# A nanobody against a nucleoside diphosphate kinase

The target is a nucleoside diphosphate kinase from Verrucomicrobiota, an enzyme that transfers phosphate between nucleotides. The site is a surface of helices and loops, where aromatic and aliphatic side chains lie near charged ones.

Target sequence: MQKTLIIFKPDCMEKNLMGTVLARFEKAGLTLAACRMLRIDDALVRSHYAHLVNEPYFDFLSNWMKSRPVVAAVLKGENAIAKARELLGPTKSAAAPAGTIRGDFGNKEIVTYNVCHASDGEESAAAEIARFFPQEEIFA

Starting nanobody: QVQLQESGGGLVQAGGSLRLSCAASGSPVSQYFITWYRQAPGKQREWVATMPSPTSTKYASSVEGRFTLSRDNAKNTVYLQMNSLKPEDTAVYYCNLNDLKTSYWGQGTQVTVSS

All structures here are models, so every effect on binding is a prediction. Residues are numbered sequentially along each chain, without an antibody numbering scheme. Each variant is built on and compared with the baseline, the best design up to that point.

## The aromatic patch and its neighbors

What happens when the binder's CDR1 changes from F to S at position 33?

Predicted binding stays about level, and the baseline stands. F33 rests against the target's Y57, F60, V111 and T112, whereas serine only grazes Y57 and V111. Elsewhere, binder Q31 gains a hydrogen bond to target K92, and binder T35 and Y37 settle against target P56. These contacts may offset the missing ring.

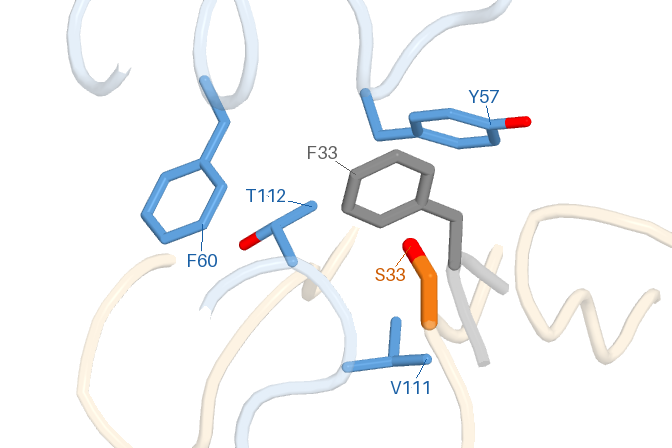
F to S at position 33 near target Y57, F60, V111 and T112, with the old side chain gray, the new one orange and the target's residues blue. The close-ups each come from a single predicted structure, whose polar contacts are dashed; the description keeps to bonds found in a majority of the models.

What about F to D at position 33, together with D to L at position 99?

The result is a large predicted loss. The variant has no reliable modeled pose, so its contacts are unknown. Plausibly, a carboxylate suits the hydrophobic patch poorly, and leucine cannot replace the salt bridge from binder D99, in CDR3, to target K92. The two effects cannot be separated.

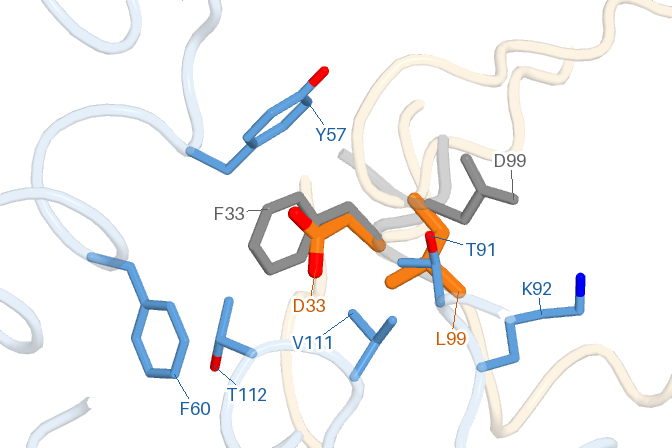
F to D at position 33 and D to L at position 99, overlaid on the baseline pose, with target Y57, F60, K92 and V111.

How does D to L at position 99 fare alongside L to R at position 100?

This pair also brings a large predicted loss, with no dependable placement on the target. In the baseline, binder L100 lies against target L61 and T112, and its backbone hydrogen-bonds to target H51. Arginine would bring charge to that largely nonpolar spot, though the mutation at 99 could equally be responsible.

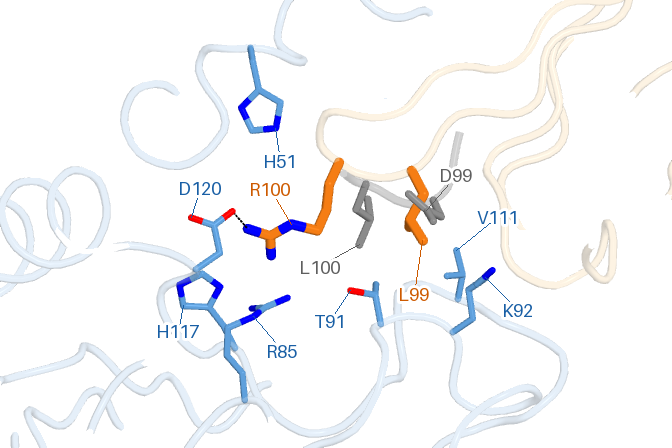
L to R at position 100 and D to L at position 99, with target H51, R85, K92 and D120.

What follows from Y to N at position 32 and N to D at position 98?

The prediction hardly moves, so neither mutation is kept. Binder Y32 leans on target K92, which the shorter asparagine only brushes, while binder S27 picks up a hydrogen bond to that lysine. Binder D98 retains the packing and hydrogen bond with target Y57, but places a negative charge near target E55.

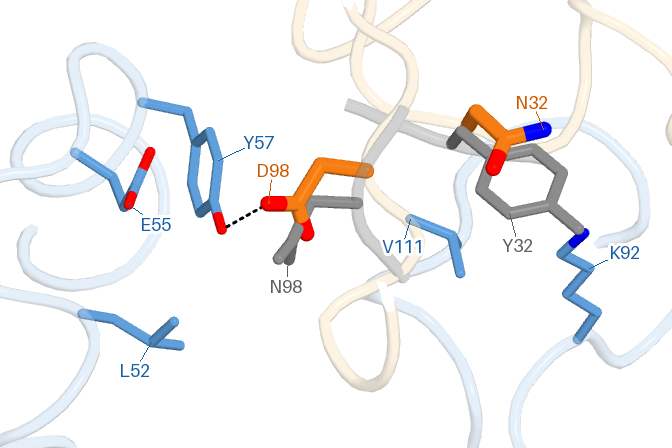
N to D at position 98 and Y to N at position 32, with target E55, Y57 and K92.

## CDR1, CDR2 and the edges of the site

What do S to N at position 27 and T to G at position 50 do?

They produce a large predicted loss. Binder S27 lightly touches target K92, and asparagine makes no consistent contact. Binder T50 sits against target P56, which glycine scarcely reaches, although binder T35 now packs there. These modest changes do not explain the size of the loss. Glycine might also loosen the strand leading into CDR2.

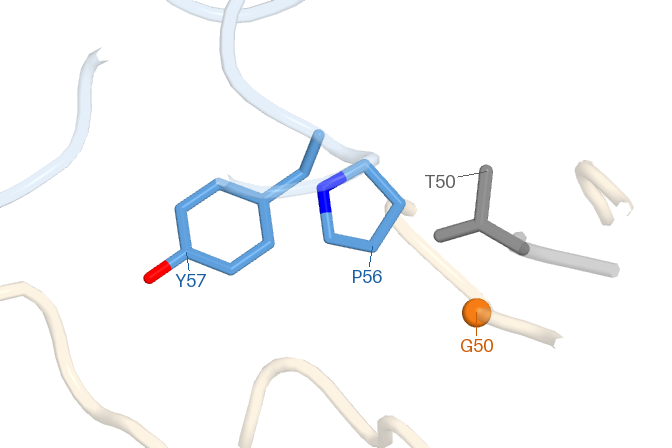
T to G at position 50, with target P56 and Y57.

How does the binder respond to P to T at position 54?

There is a predicted loss. Binder P54 nestles against target I110, while threonine has no lasting contact with the target. Proline probably offers both a small nonpolar surface and a restraint on the shape of CDR2.

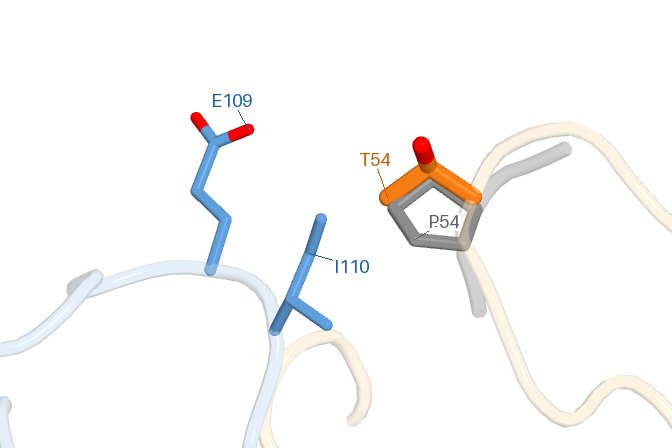
P to T at position 54, with target E109 and I110.

What comes of Y to D at position 32 with N to E at position 98?

Predicted binding is essentially unchanged, and the baseline remains. Binder D32 forms a salt bridge with target K92 in place of tyrosine's packing, but binder D99 loses its own bridge to that lysine. Binder E98 still packs and hydrogen-bonds with target Y57, with its charge close to target E55. One salt bridge seems to have been traded for another.

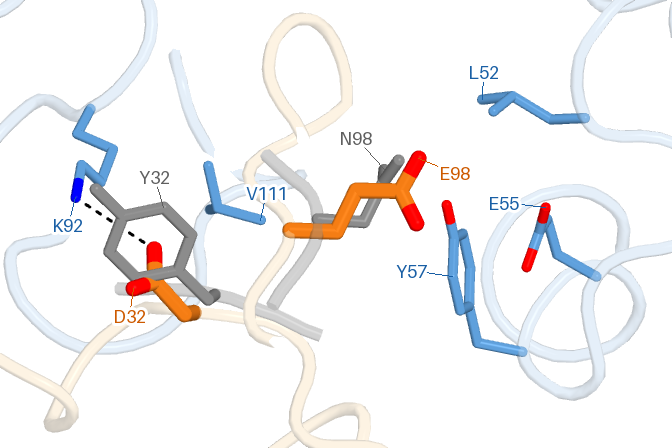
N to E at position 98 and Y to D at position 32, with target E55, Y57 and K92.

What is the effect of F to N at position 33 plus P to F at position 52?

A large predicted loss follows, and the pose becomes too uncertain to interpret. In the baseline, binder F33 and P52 both touch target Y57 and F60. Changing both may spoil the fit against those rings, even though the binder still has a phenylalanine nearby.

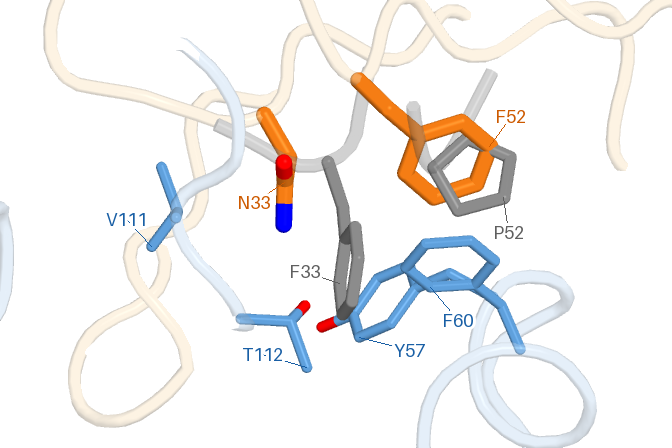
F to N at position 33 and P to F at position 52, with target Y57, F60, V111 and T112.

## CDR3 and the residues around it

Where does F to L at position 33, combined with D to S at position 99, leave the design?

It suffers a large predicted loss and has no trustworthy pose. Leucine keeps position 33 hydrophobic, while serine removes the charge that pairs with target K92. Since even serine is tolerated at 33, suspicion falls on position 99, though this pair cannot prove it.

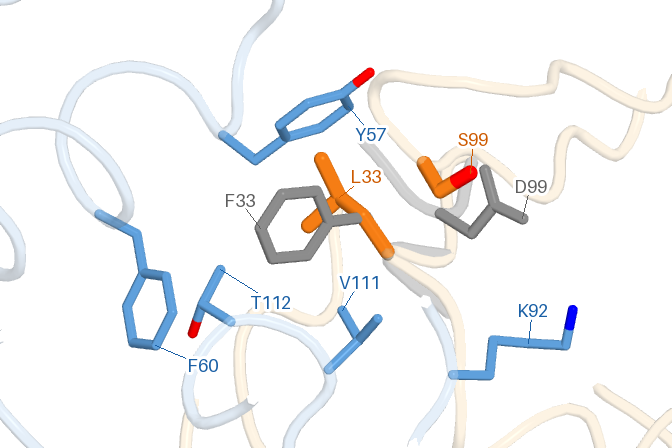
F to L at position 33 and D to S at position 99, overlaid on the baseline pose, with target Y57, F60 and K92.

What about T to W at position 35 and L to S at position 100?

The predicted loss is large, and no convincing complex emerges. Binder T35 only skims target P56 and Y57, but there may be too little room there for tryptophan. Serine at 100 would also give up leucine's nonpolar contact with target L61 and T112. Either could account for the result.

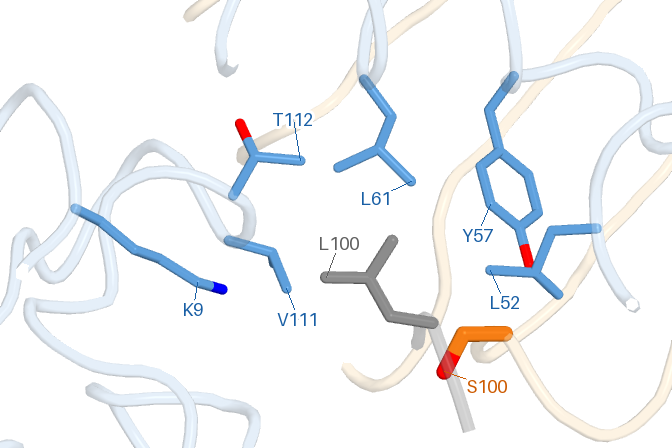
L to S at position 100, with target L52, Y57, L61 and T112.

What happens with Q to W at position 31 and P to W at position 52?

Together they give a predicted loss. Binder W31 keeps glutamine's contacts with target K92 and A94 and adds A95, but gives up the hydrogen bond to the backbone of target K108. Binder W52 touches target F60 without proline's contact with Y57, and binder T50 and S53 lose their packing. The extra bulk appears to disturb the existing fit.

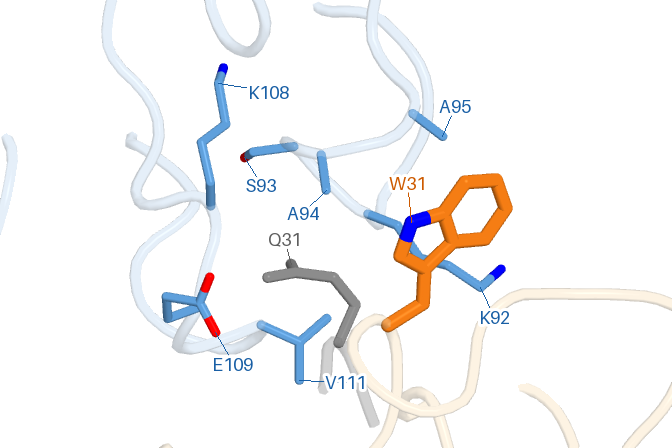
Q to W at position 31, with target K92, A94, A95 and K108.

How much does Y to F at position 32 matter?

It makes no appreciable predicted difference and is not carried forward. Phenylalanine lies against target K92 just as tyrosine does, suggesting that the hydroxyl contributes little. A salt bridge from binder K58 to target D59 disappears without evident cost.

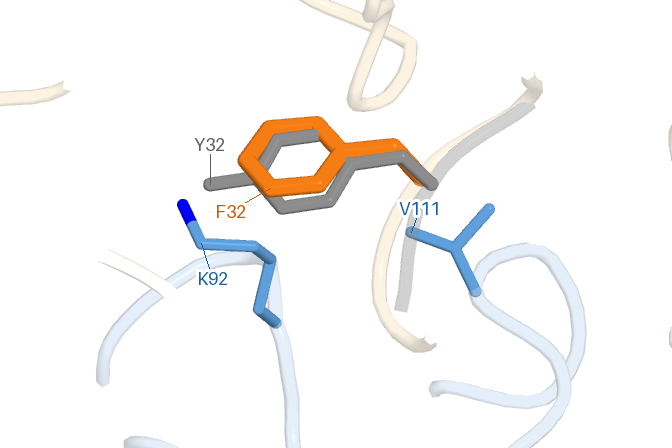
Y to F at position 32, with target K92 and V111.

What does L to D at position 100 do on its own?

It causes a predicted loss. The backbone hydrogen bond to target H51 survives, but the side chain leaves target L61 and T112 and touches target L52. Binder N98 also stops packing against target Y57. This single mutation suggests that the spot prefers a hydrophobic side chain, consistent with the earlier pairs containing arginine or serine here.

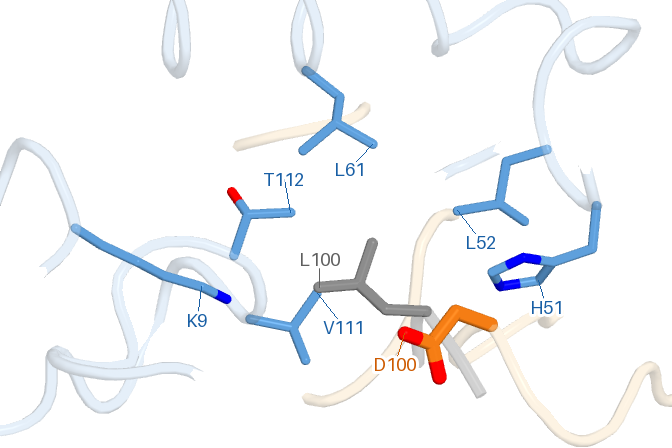
L to D at position 100, with target H51, L52, L61 and T112.

And F to W at position 33, paired with D to E at position 99?

Again the predicted loss is large, with no pose firm enough to read. Both mutations preserve the chemistry but add size. Tryptophan may crowd the patch around target Y57 and F60, or glutamate may sit badly beside target K92.

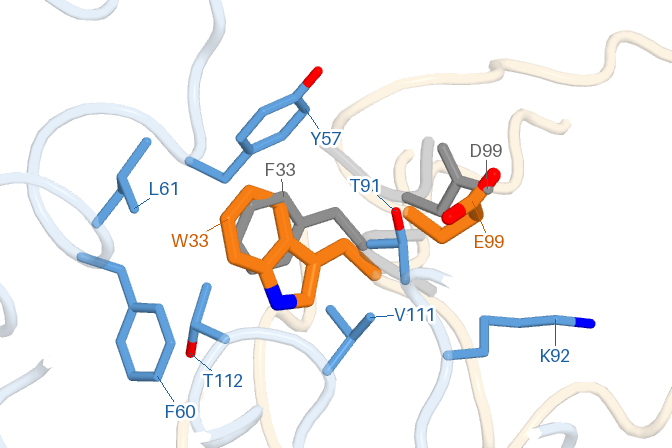
F to W at position 33 and D to E at position 99, with target Y57, F60, K92 and V111.

## CDR1 and the target's charged loops

What changes with Y to S at position 32?

This mutation yields a predicted gain and enters the baseline. Serine hydrogen-bonds to target K92, where tyrosine only packed. Binder S27 and the backbone of binder P28 bond to the same lysine, and binder Q31 gains a bond to the backbone of target A94. Meanwhile, binder D99 loses its salt bridge and binder N98 its hydrogen bond.

Removing the ring may let CDR1 close around the lysine. Smaller size may not be enough, however, since asparagine and aspartate here give no gain in their paired variants.

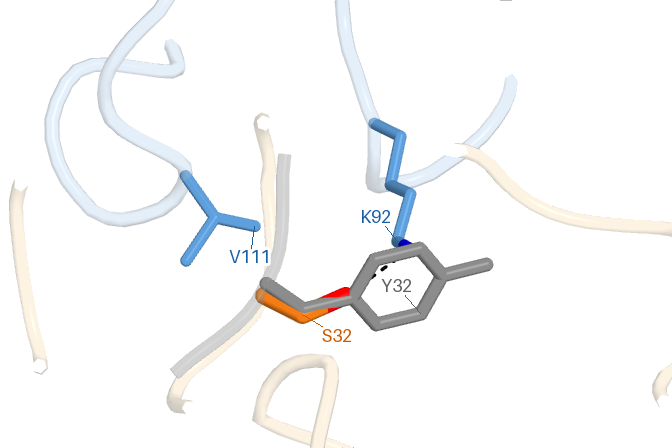
Y to S at position 32, with target K92 and V111.

What do S to R at position 30 and Q to N at position 31 do to the updated baseline?

They bring a further predicted gain, and both are kept. Binder S30 hardly reaches target E109, whereas arginine forms a salt bridge with it and lies along target K108. Binder N31 preserves the hydrogen bonds that glutamine now makes to the backbone of target S93, A94 and N107. It loses contact with target K92 but adds packing against A94 and V111. Charge pairing and a closer fit are both plausible causes, and neither mutation is tested alone.

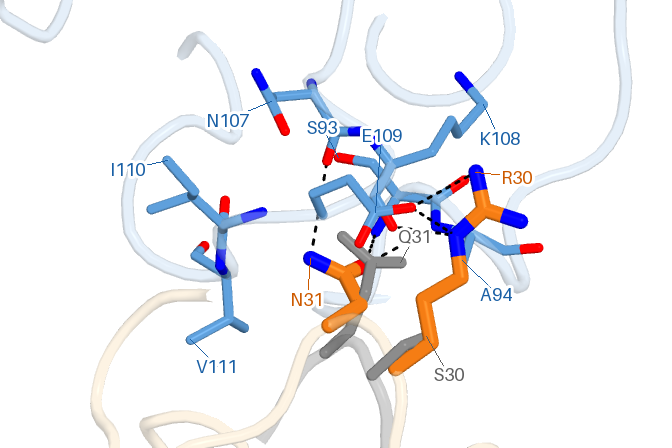
Q to N at position 31 and S to R at position 30, with target S93, A94, N107, K108 and E109.

## The flanks of the aromatic patch

How does K to R at position 101 compare?

The predicted effect is negligible, so lysine stays. Binder K101 sits near the similarly charged R85 of the target. Arginine adds packing against target R85 and D120 and a salt bridge to D120, but the like charges remain close, which may limit any benefit.

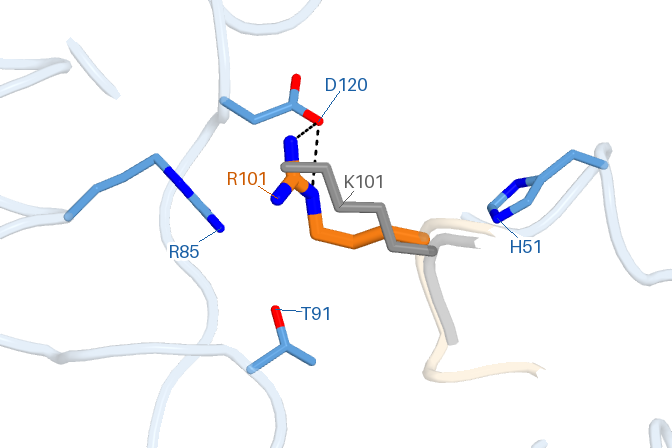
K to R at position 101, with target R85 and D120.

What is the outcome of P to L at position 52?

A predicted gain makes this variant the new baseline. Leucine touches the same target residues as proline, Y57 and F60. Binder L100 now also packs against target Y57, and binder N31 against target K92, although a few contacts with target E55, P56 and F60 lapse elsewhere. A flexible, medium-sized hydrophobic side chain may fit these rings better than proline. The larger phenylalanine and tryptophan appear only in pairs with predicted losses, so their own effects are uncertain.

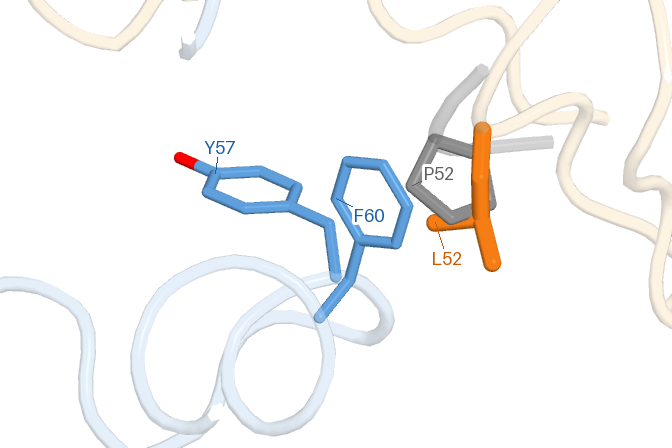
P to L at position 52, with target Y57 and F60.

## The complex as a whole

The best design carries S to R at position 30, Q to N at position 31, Y to S at position 32 and P to L at position 52. It shows a large predicted gain over the starting nanobody, and its interface is modeled with confidence.

Final sequence: QVQLQESGGGLVQAGGSLRLSCAASGSPVRNSFITWYRQAPGKQREWVATMLSPTSTKYASSVEGRFTLSRDNAKNTVYLQMNSLKPEDTAVYYCNLNDLKTSYWGQGTQVTVSS

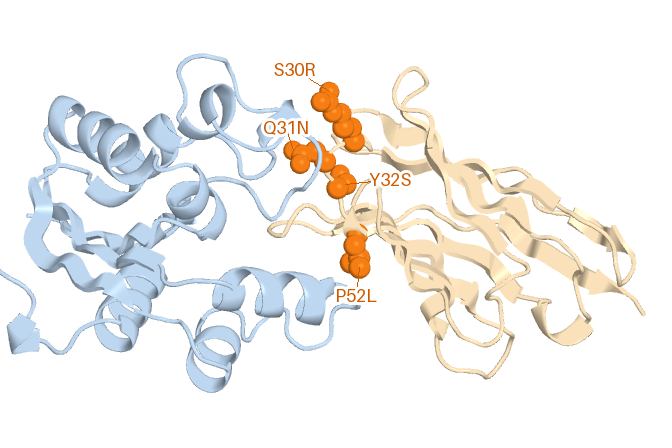
The whole final complex, with the target pale blue, the binder pale orange and the side chains that differ from the start shown as orange spheres.

What does this target want from a binder?

The predictions favor hydrophobic cover for target Y57, F60, L61, V111 and T112. Leucines at binder positions 52 and 100 supply it, along with F33, although serine alone is tolerated at 33. Binder N98 adds a hydrogen bond to target Y57, and proline is preferred over threonine at binder position 54.

In CDR1, the models favor small polar groups around target K92: serine at 32, supported by S27 and the backbone of P28. They also favor arginine at 30 for target E109, together with asparagine at 31 for the neighboring target backbone.

The predictions argue against an acid at binder position 100 and, less directly, against large aromatics at 31, 35 and 52 or glycine at 50. Binder D99 is safest left alone. Every variant that replaces it shows a large predicted loss, though always with a second mutation, and its salt bridge is dispensable, so its role may be structural. Finally, an added salt bridge does not by itself promise a predicted gain, particularly when a like charge lies close by.